# Side-chain changes in a minibinder against a Pam3 gp18 domain protein

Target, a cyanophage baseplate Pam3 plug gp18 domain-containing protein from Formicincola oecophyllae (possibly a single domain of it): MITIYFEPSQYTAPPFQFSCALAEDNMTVSITWNAAAGRWYFRLQDGSFETLLYRPLIASPVDYDFNLVAGLSASSIVFREATQMFEITP

Starting design, a helical minibinder of 94 residues: SLYEQNFDSIVEMYEAADSANEFVDEAMEKYGKYLSKKERKEFKKELRKVYRKGKKLAYEEMSISEAARLMESIIESEMKLVKILKLIAKRKNQ

Co-folded model of the target and the binder:
């Protein structure tokens, strides 16, 4: 499991971006502020930088894994509310 | 790439629109000419689903299990839209 810290704060300049190796491809994750919705959004791009998903960032509670890439990848990406970390299981 | 520009344009329309009808109308005005009658019907259908379900997921309080079901439905529609947007990019390039 790989962990990446993201704390949405006054000092975090959008977009926040990182790369990670998933089962299907090397992917790029971008976290961007959606002013209309007043919340952070999750964008997933494949190895050719083509967007596969654009949807609200849903945080997972301590006892439930909300997989942000469910149905698209055999890997998982979970954003843990308590730790403010992405948990990536390749 | 032209596909990624098209995707970003759809995101801008999604964010700016006040209703599903407005979102669909704007996307069809820009991209409808590259699609057959059958493809337009599918494009409108999936755009409407993504808008309504995406806004519901973004704005409404719900249980984590309800959010997971909604997300699965959004992913299904997004995969179809990605396919159509790649087709549009190919036809614009011709």
């Amino acid at each position: 499991m790989i962990t990446i810290y993201f704390e949405p704060s006054q000092y975090t300049a959008p977009p926040f971006q990182f790369s990670c190796a998933l089962a299907e491809d090397n992917m790029t994750v971008s976290i961007t502020w959606n002013a209309a919705a007043g919340r952070w959004y999750f964008r997933l791009q494949d190895g050719s930088f083509e967007t596969l998903l654009y949807r609200p960032l849903i945080a997972s509670p301590v006892d439930y894994d909300f997989n942000l890439v469910a149905g698209l990848s055999a890997s998982s990406i979970v954003f843990r509310e308590a730790t403010q970390m992405f948990e990536i299981t390749p | 790439s032209l596909y990624e520009q098209n995707f970003d344009s759809i995101v801008e329309m999604y964010e700016a629109a006040d209703s599903a009808n407005e979102f669909v109308d704007e996307a069809m005005e820009k991209y409808g000419k590259y699609l057959s009658k059958k493809e337009r019907k599918e494009f409108k259908k999936e755009l409407r689903k993504v808008y309504r379900k995406g806004k519901k997921l973004a704005y409404e309080e719900m249980s984590i299990s309800e959010a997971a079901r909604l997300m699965e439905s959004i992913i299904e529609s997004e995969m179809k839209l990605v396919k159509i947007l790649k087709l549009i990019a190919k036809r614009k390039n011709q």

The site on the target combines several strands with their adjoining loops. Binder helix 1 lies against target Asn34, Arg43, Gln45, Glu50, Thr51 and Tyr54. Helix 3 meets target Ala36, Ala37, Arg39, Pro56 and Ile58, while helix 4 runs across target Leu53, Arg55, Tyr64, Phe66 and Leu72.

All structures and outcomes described here are computed rather than measured. Each variant makes one change to the running best, initially the starting design, and is compared with it.

## Helices 1 and 4 along the target's Glu50 to Tyr54 segment

Tyr3Trp, near the start of binder helix 1, gives a large predicted loss and is dropped. Tyr3 rests against target Glu50 and hydrogen-bonds to the backbone of target Thr51. With tryptophan, the complex cannot be modelled reliably, so its contacts are unknown. The larger indole ring lacks the tyrosine hydroxyl and may be unable to reproduce this combination of packing and hydrogen bonding.

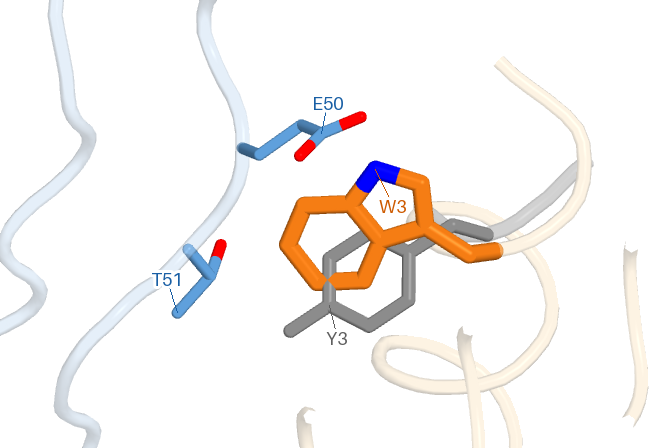
Tyr3Trp, laid onto the earlier design's pose, beside target Glu50 and Thr51, with the old side chain in gray, the new one in orange and target residues in blue. These views use one predicted model apiece and draw its polar contacts as dashes; the discussion ignores those that don't recur across predictions.

At the next binder position, Glu4Asp scores below the running best and is set aside. Glu4 forms a salt bridge with target Arg43 and hydrogen bonds with target Gln45 and Thr51, including the Thr51 backbone. The aspartate variant has no dependable modelled placement. Since aspartate keeps the charge but is one methylene shorter, reach is probably what it lacks.

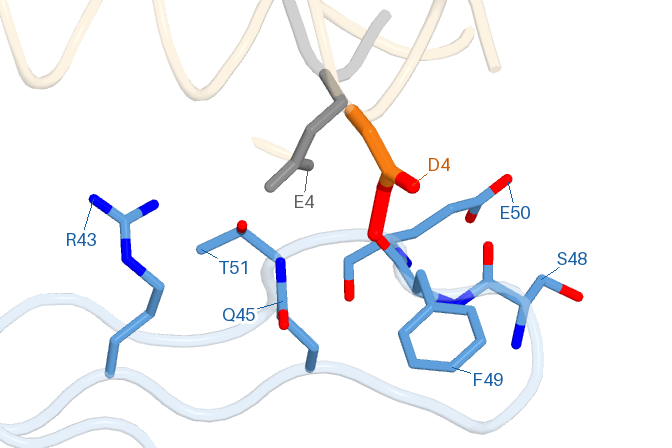
Glu4Asp with target Arg43, Gln45, Glu50 and Thr51.

Glu78Gln, in binder helix 4, brings a predicted gain and becomes the running best. Glutamine keeps the packing against target Leu53 and the hydrogen bond to the target Tyr54 backbone, and adds packing against Tyr54. Elsewhere, binder Tyr14 now hydrogen-bonds to target Tyr41 and leans on both target tyrosines, while binder Glu15 loses its hydrogen bond to target Asn34. A neutral amide plausibly suits this spot because it can donate and accept hydrogen bonds without placing a charge against hydrophobic surface.

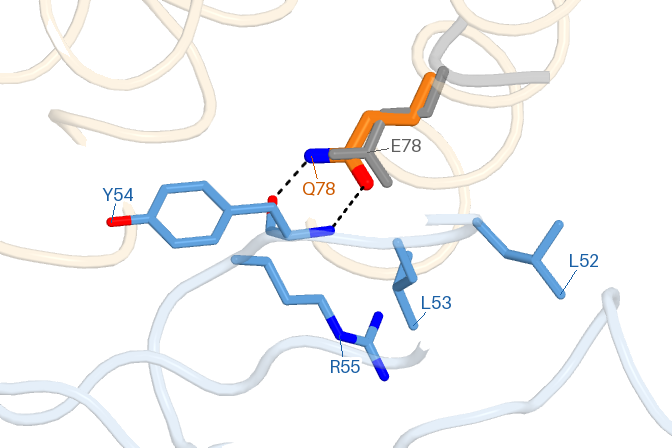
Glu78Gln with target Leu52, Leu53, Tyr54 and Arg55.

With Glu4Asn the outcome is a predicted loss, and glutamate stays. Asparagine hydrogen-bonds to the backbone of target Phe49 and Thr51, but gives up the salt bridge to target Arg43 and the side-chain bonds to target Gln45 and Thr51. Both shorter residues tried here, one charged and one neutral, fare worse, which suggests that the length of glutamate matters for reaching its partners.

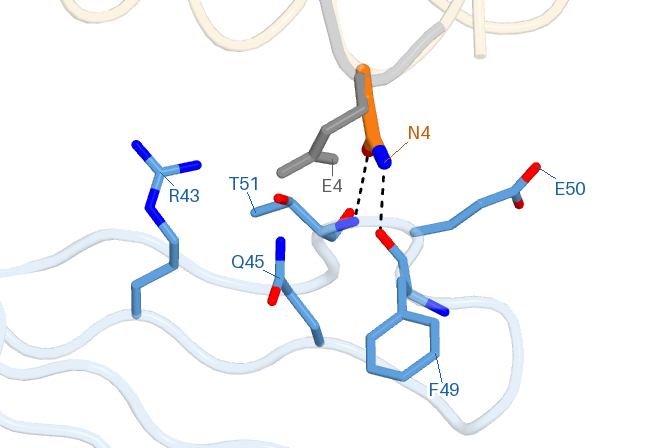
Glu4Asn with target Arg43, Gln45, Phe49 and Thr51.

Val82Glu, in helix 4, scores far below the running best and is discarded. Binder Val82 sits against target Leu52, and the glutamate variant yields no trustworthy model of the complex. A likely reason is that a carboxylate pressed against leucine loses its surrounding water and receives no polar partner in return.

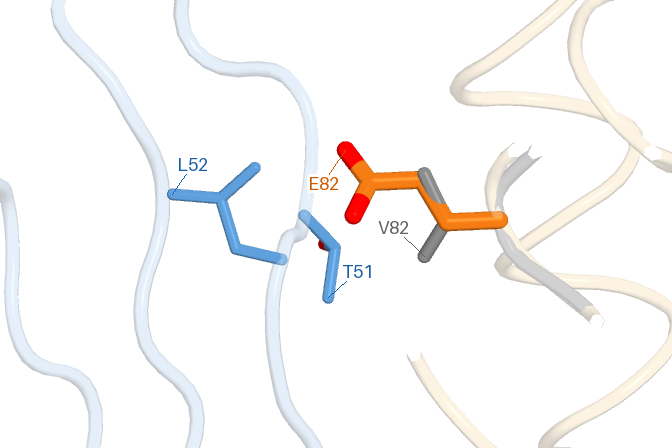
Val82Glu, laid onto the earlier design's pose, beside target Thr51 and Leu52.

## Helix 4 near target Phe66 and Arg55

Ala67Met scores above the running best and is carried forward. Both the old and new binder residues touch target Phe66, but the long, flexible methionine offers more nonpolar surface to the aromatic ring. Further along the helix, binder Ile75 picks up contacts with target Val69 and Ala70, while binder Tyr59 loses a hydrogen bond to the backbone of target Ala37. The benefit may come from closer seating of helix 4 as well as from methionine itself.

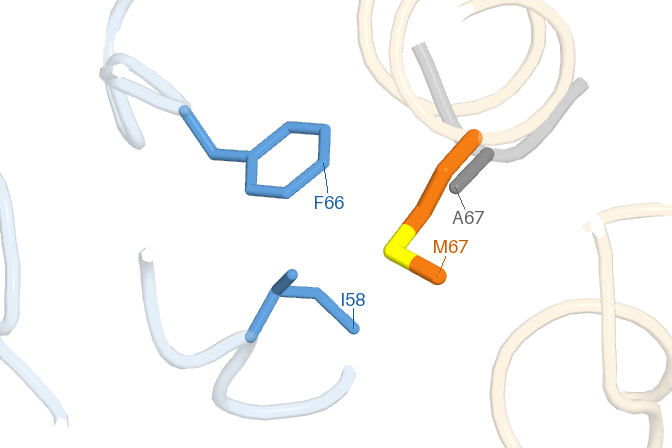
Ala67Met with target Ile58 and Phe66.

Ile74Asp produces a large predicted gain and joins Gln78 and Met67 in the running best. Binder Ile74 has no consistent contact with the target, whereas aspartate forms a salt bridge with target Arg55. Binder Ile75 also gains a contact with target Gly71. The new charge pair is the most likely source of the improvement, since an idle hydrophobic side chain gives way to one that complements a nearby positive charge.

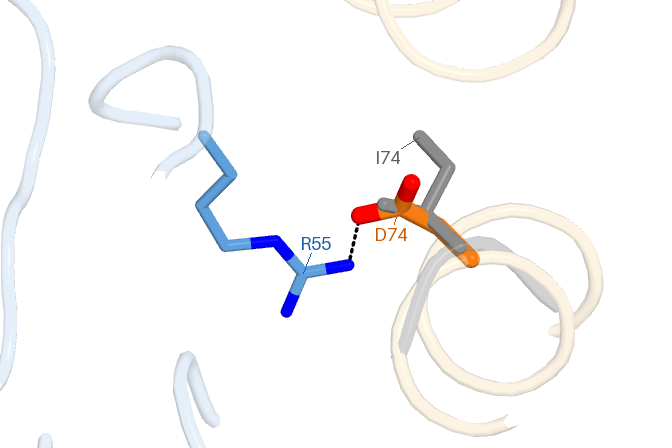
Ile74Asp with target Arg55.

Reversing a nearby charge with Glu72Lys leaves the prediction about level, and the change is not kept. Binder Glu72 only grazes target Arg55, and lysine makes similarly marginal contact with target Ala70. Elsewhere, binder Glu4 adds packing against target Thr51. Charge seems to count for little at a position that forms no firm pair with the target.

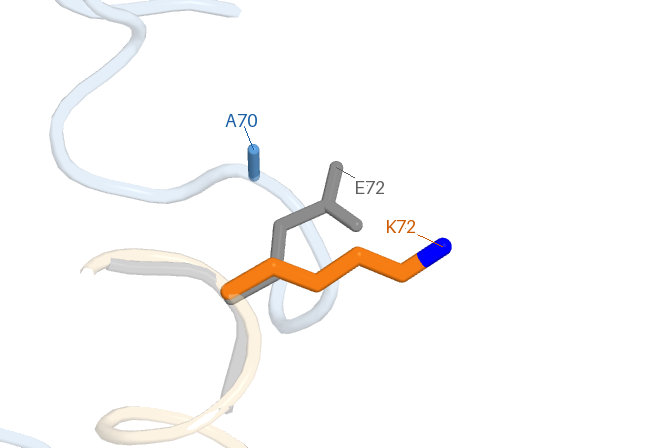
Glu72Lys with target Ala70.

## Helices 1 and 3 around the target's Asn34 to Tyr41 segment

Glu15Gln, in helix 1, scores about the same as the running best, which stays as it is. Like glutamate, glutamine lies against target Asn34 and hydrogen-bonds to target Tyr54. The amide reproduces both interactions, so the negative charge appears unnecessary here.

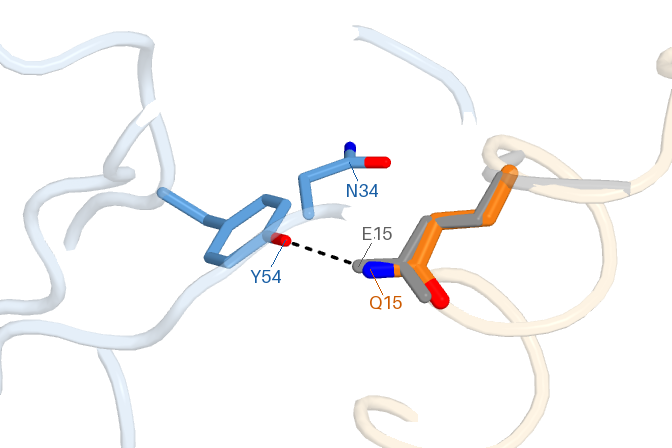
Glu15Gln with target Asn34 and Tyr54.

In helix 3, Leu57Tyr leads to a predicted loss and is not adopted. Binder Leu57 rests on target Pro56. Tyrosine keeps that contact and adds packing on target Ile58, a hydrogen bond to target Arg55 and a main-chain hydrogen bond to target Arg39. However, binder Ala58 loses its own main-chain bond to Arg39, binder Tyr59 comes away from target Ala37, and binder Tyr14 no longer rests on target Tyr54. The bulkier ring may win its contacts by displacing other parts of the binder.

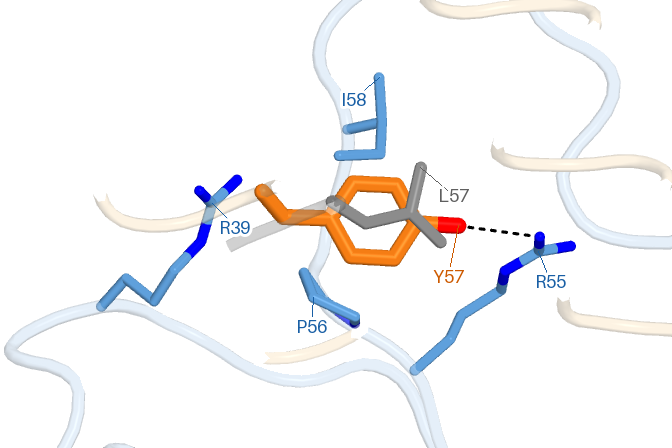
Leu57Tyr with target Arg39, Arg55, Pro56 and Ile58.

Glu15Phe makes no clear difference to predicted binding and is left out. Phenylalanine gives up the hydrogen bond to target Tyr54 and spreads across target Asn34, Ala36, Tyr41 and Tyr54. Meanwhile, binder Tyr14 loses its hydrogen bond to Tyr41 and its packing on both target tyrosines. The new ring seems to take over surface that its neighbour already covers.

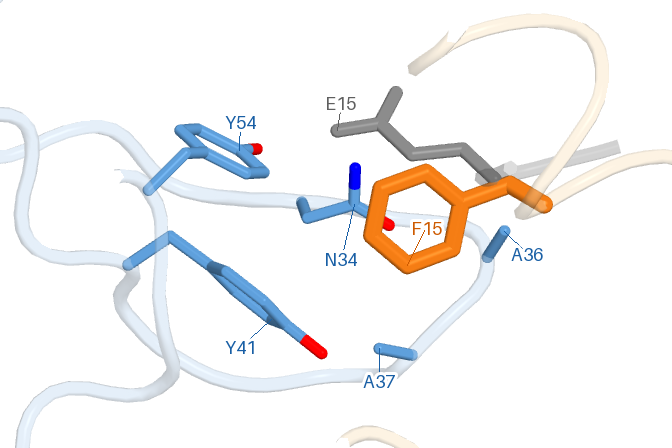
Glu15Phe with target Asn34, Ala36, Tyr41 and Tyr54.

Removing a hydroxyl through Tyr59Phe is neutral in the prediction, so tyrosine remains. The binder's ring still lies against target Ala37, but the hydrogen bond to the backbone of target Ala36 disappears. That bond apparently contributes little, perhaps because water can satisfy the loop backbone equally well.

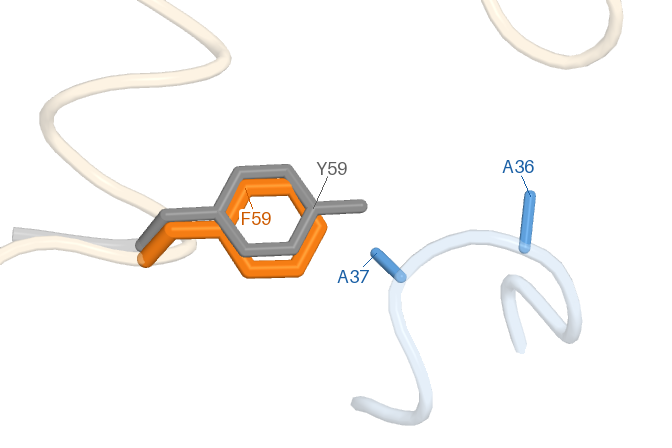
Tyr59Phe with target Ala36 and Ala37.

## Nonpolar contacts along helix 4

Ala68Val scores on a par with the running best and is not retained. Binder Ala68 makes only glancing contact with target Tyr64 and Phe66, while valine packs against both. The added contact does not explain the flat result, although the weaker helix preference of a β-branched residue could offset a small benefit.

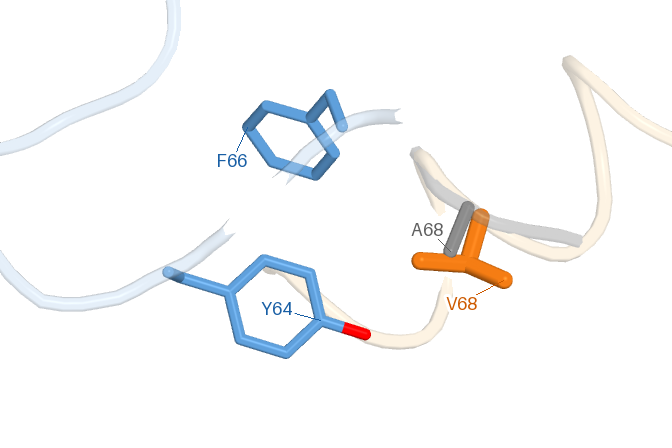
Ala68Val with target Tyr64 and Phe66.

For Val82Ile the predicted outcome is likewise unchanged, and valine stays. Isoleucine preserves the contact with target Leu52. Elsewhere, binder Phe7 gains packing against target Arg43 and binder Ile75 loses it against target Gly71. Together with the glutamate variant, this suggests that position 82 needs a nonpolar side chain but has room for an extra carbon.

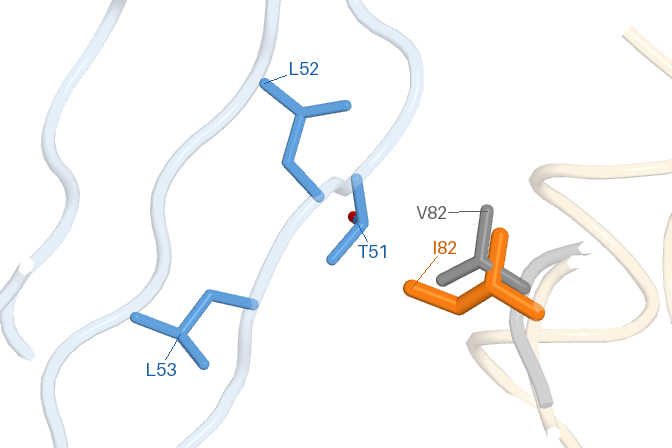
Val82Ile with target Thr51, Leu52 and Leu53.

## The rim at target Tyr41, Ala37 and Tyr64

Tyr14Ala, in helix 1, scores roughly level with the running best and is not taken up. Binder Tyr14 hydrogen-bonds to target Tyr41 and packs against target Tyr41 and Tyr54, whereas alanine has no lasting contact. Binder Glu15 also loses its hydrogen bond to Tyr54, while gaining contact with target Ala36. The contacts would suggest a loss, so the result implies that this rim bears less of the interaction than it appears to.

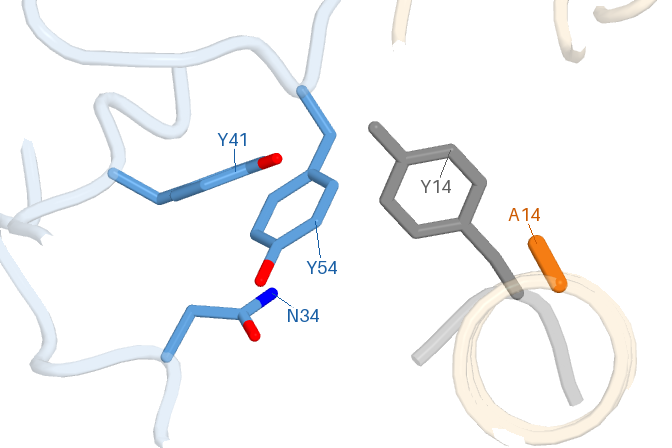
Tyr14Ala with target Asn34, Tyr41 and Tyr54.

Glu15Leu gives neither a predicted gain nor a loss, and the running best stands. Leucine exchanges the hydrogen bond to target Tyr54 for packing across target Asn34, Tyr41 and Tyr54. Binder Tyr14 loses its hold on Tyr41, binder Tyr59 loses its bond to the target Ala36 backbone, and binder Glu4 adds packing on target Thr51. Acidic, amide, aromatic and aliphatic residues thus fare alike at position 15.

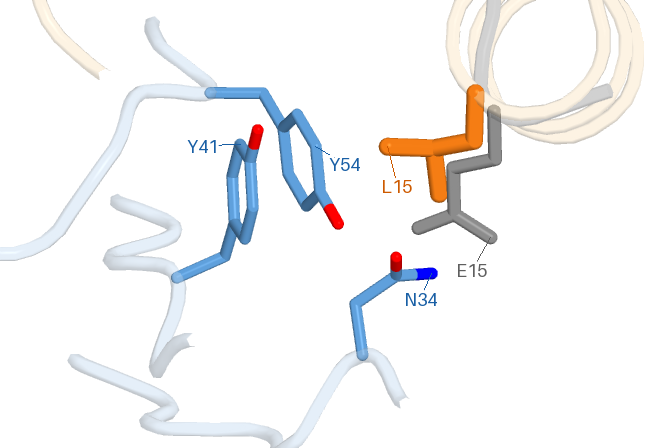
Glu15Leu with target Asn34, Tyr41 and Tyr54.

The prediction also holds steady for Tyr59Ile, which is not carried forward. Isoleucine keeps neither the hydrogen bond to the target Ala36 backbone nor the packing on target Ala37. Neighbouring binder Glu60, however, forms a salt bridge with target Arg39 and touches target Ile58. These contacts may compensate, or position 59 may simply matter little.

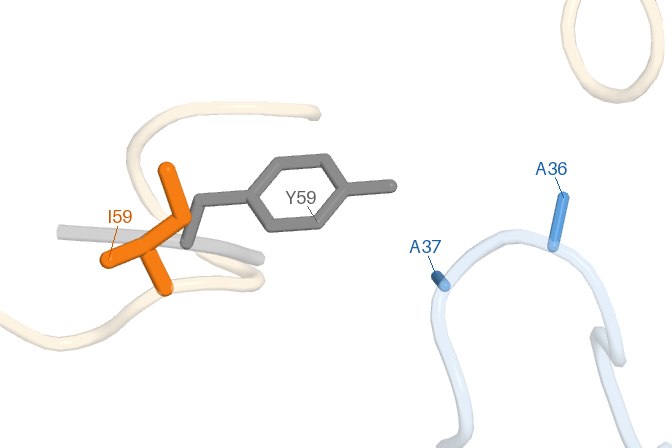
Tyr59Ile with target Ala36 and Ala37.

Ala68Gly, in helix 4, scores close to the running best, and alanine is kept. The faint contact with target Tyr64 and Phe66 shrinks to a faint contact with Phe66 alone. With glycine, alanine and valine all comparable, this binder side chain seems to add little to the interface.

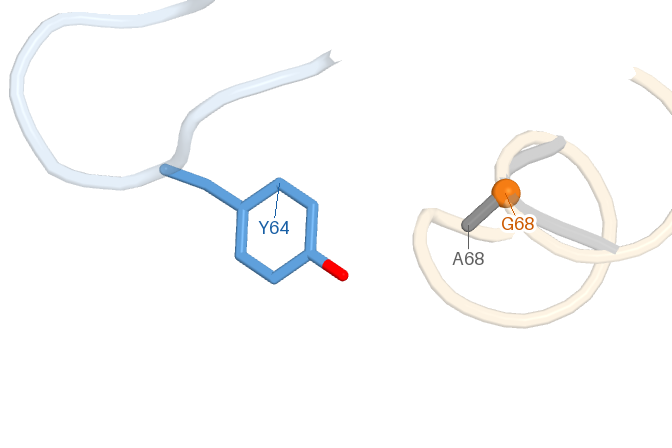
Ala68Gly with target Tyr64.

## The interface as a whole

The best design overall is Ala67Met/Ile74Asp/Glu78Gln, with all three changes in helix 4. It scores far above the starting design, and its interface is predicted with confidence.

Final design: SLYEQNFDSIVEMYEAADSANEFVDEAMEKYGKYLSKKERKEFKKELRKVYRKGKKLAYEEMSISEMARLMESDIESQMKLVKILKLIAKRKNQ

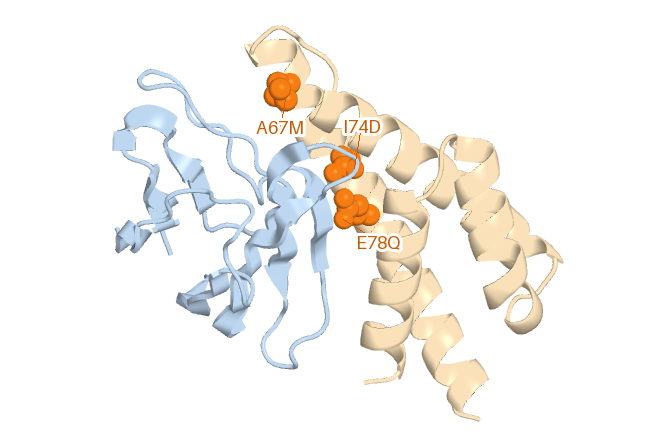
The whole final complex, with the target in pale blue, the binder in pale orange and the side chains that differ from the start as orange spheres.

Along helix 4, the predictions favor an acidic residue at binder position 74 to pair with target Arg55, the source of the largest predicted gain. They also favor a neutral amide at 78 beside target Leu53 and Tyr54, a long nonpolar side chain such as methionine at 67 against target Phe66 and Ile58, and valine or isoleucine at 82 against target Leu52. On helix 1, they favor tyrosine at 3 against target Glu50 and Thr51, and a full-length glutamate at 4 reaching target Arg43, Gln45 and Thr51.

Binder Phe7, Val11, Met71, Ile75 and Met79 supply further nonpolar packing in the model, and binder Asp8 and Lys86 pair with target Arg43 and Glu50, respectively, but these positions are untested. Binder positions 14, 15, 59, 68 and 72 tolerate every change tried, with no predicted benefit.

The predictions argue against tryptophan at binder position 3, a shorter side chain at 4, a carboxylate at 82 and tyrosine in place of leucine at 57. Overall, they favor matching the target's arginines with well-placed acids and keeping charge off its leucines, over simply adding contacts at the rim.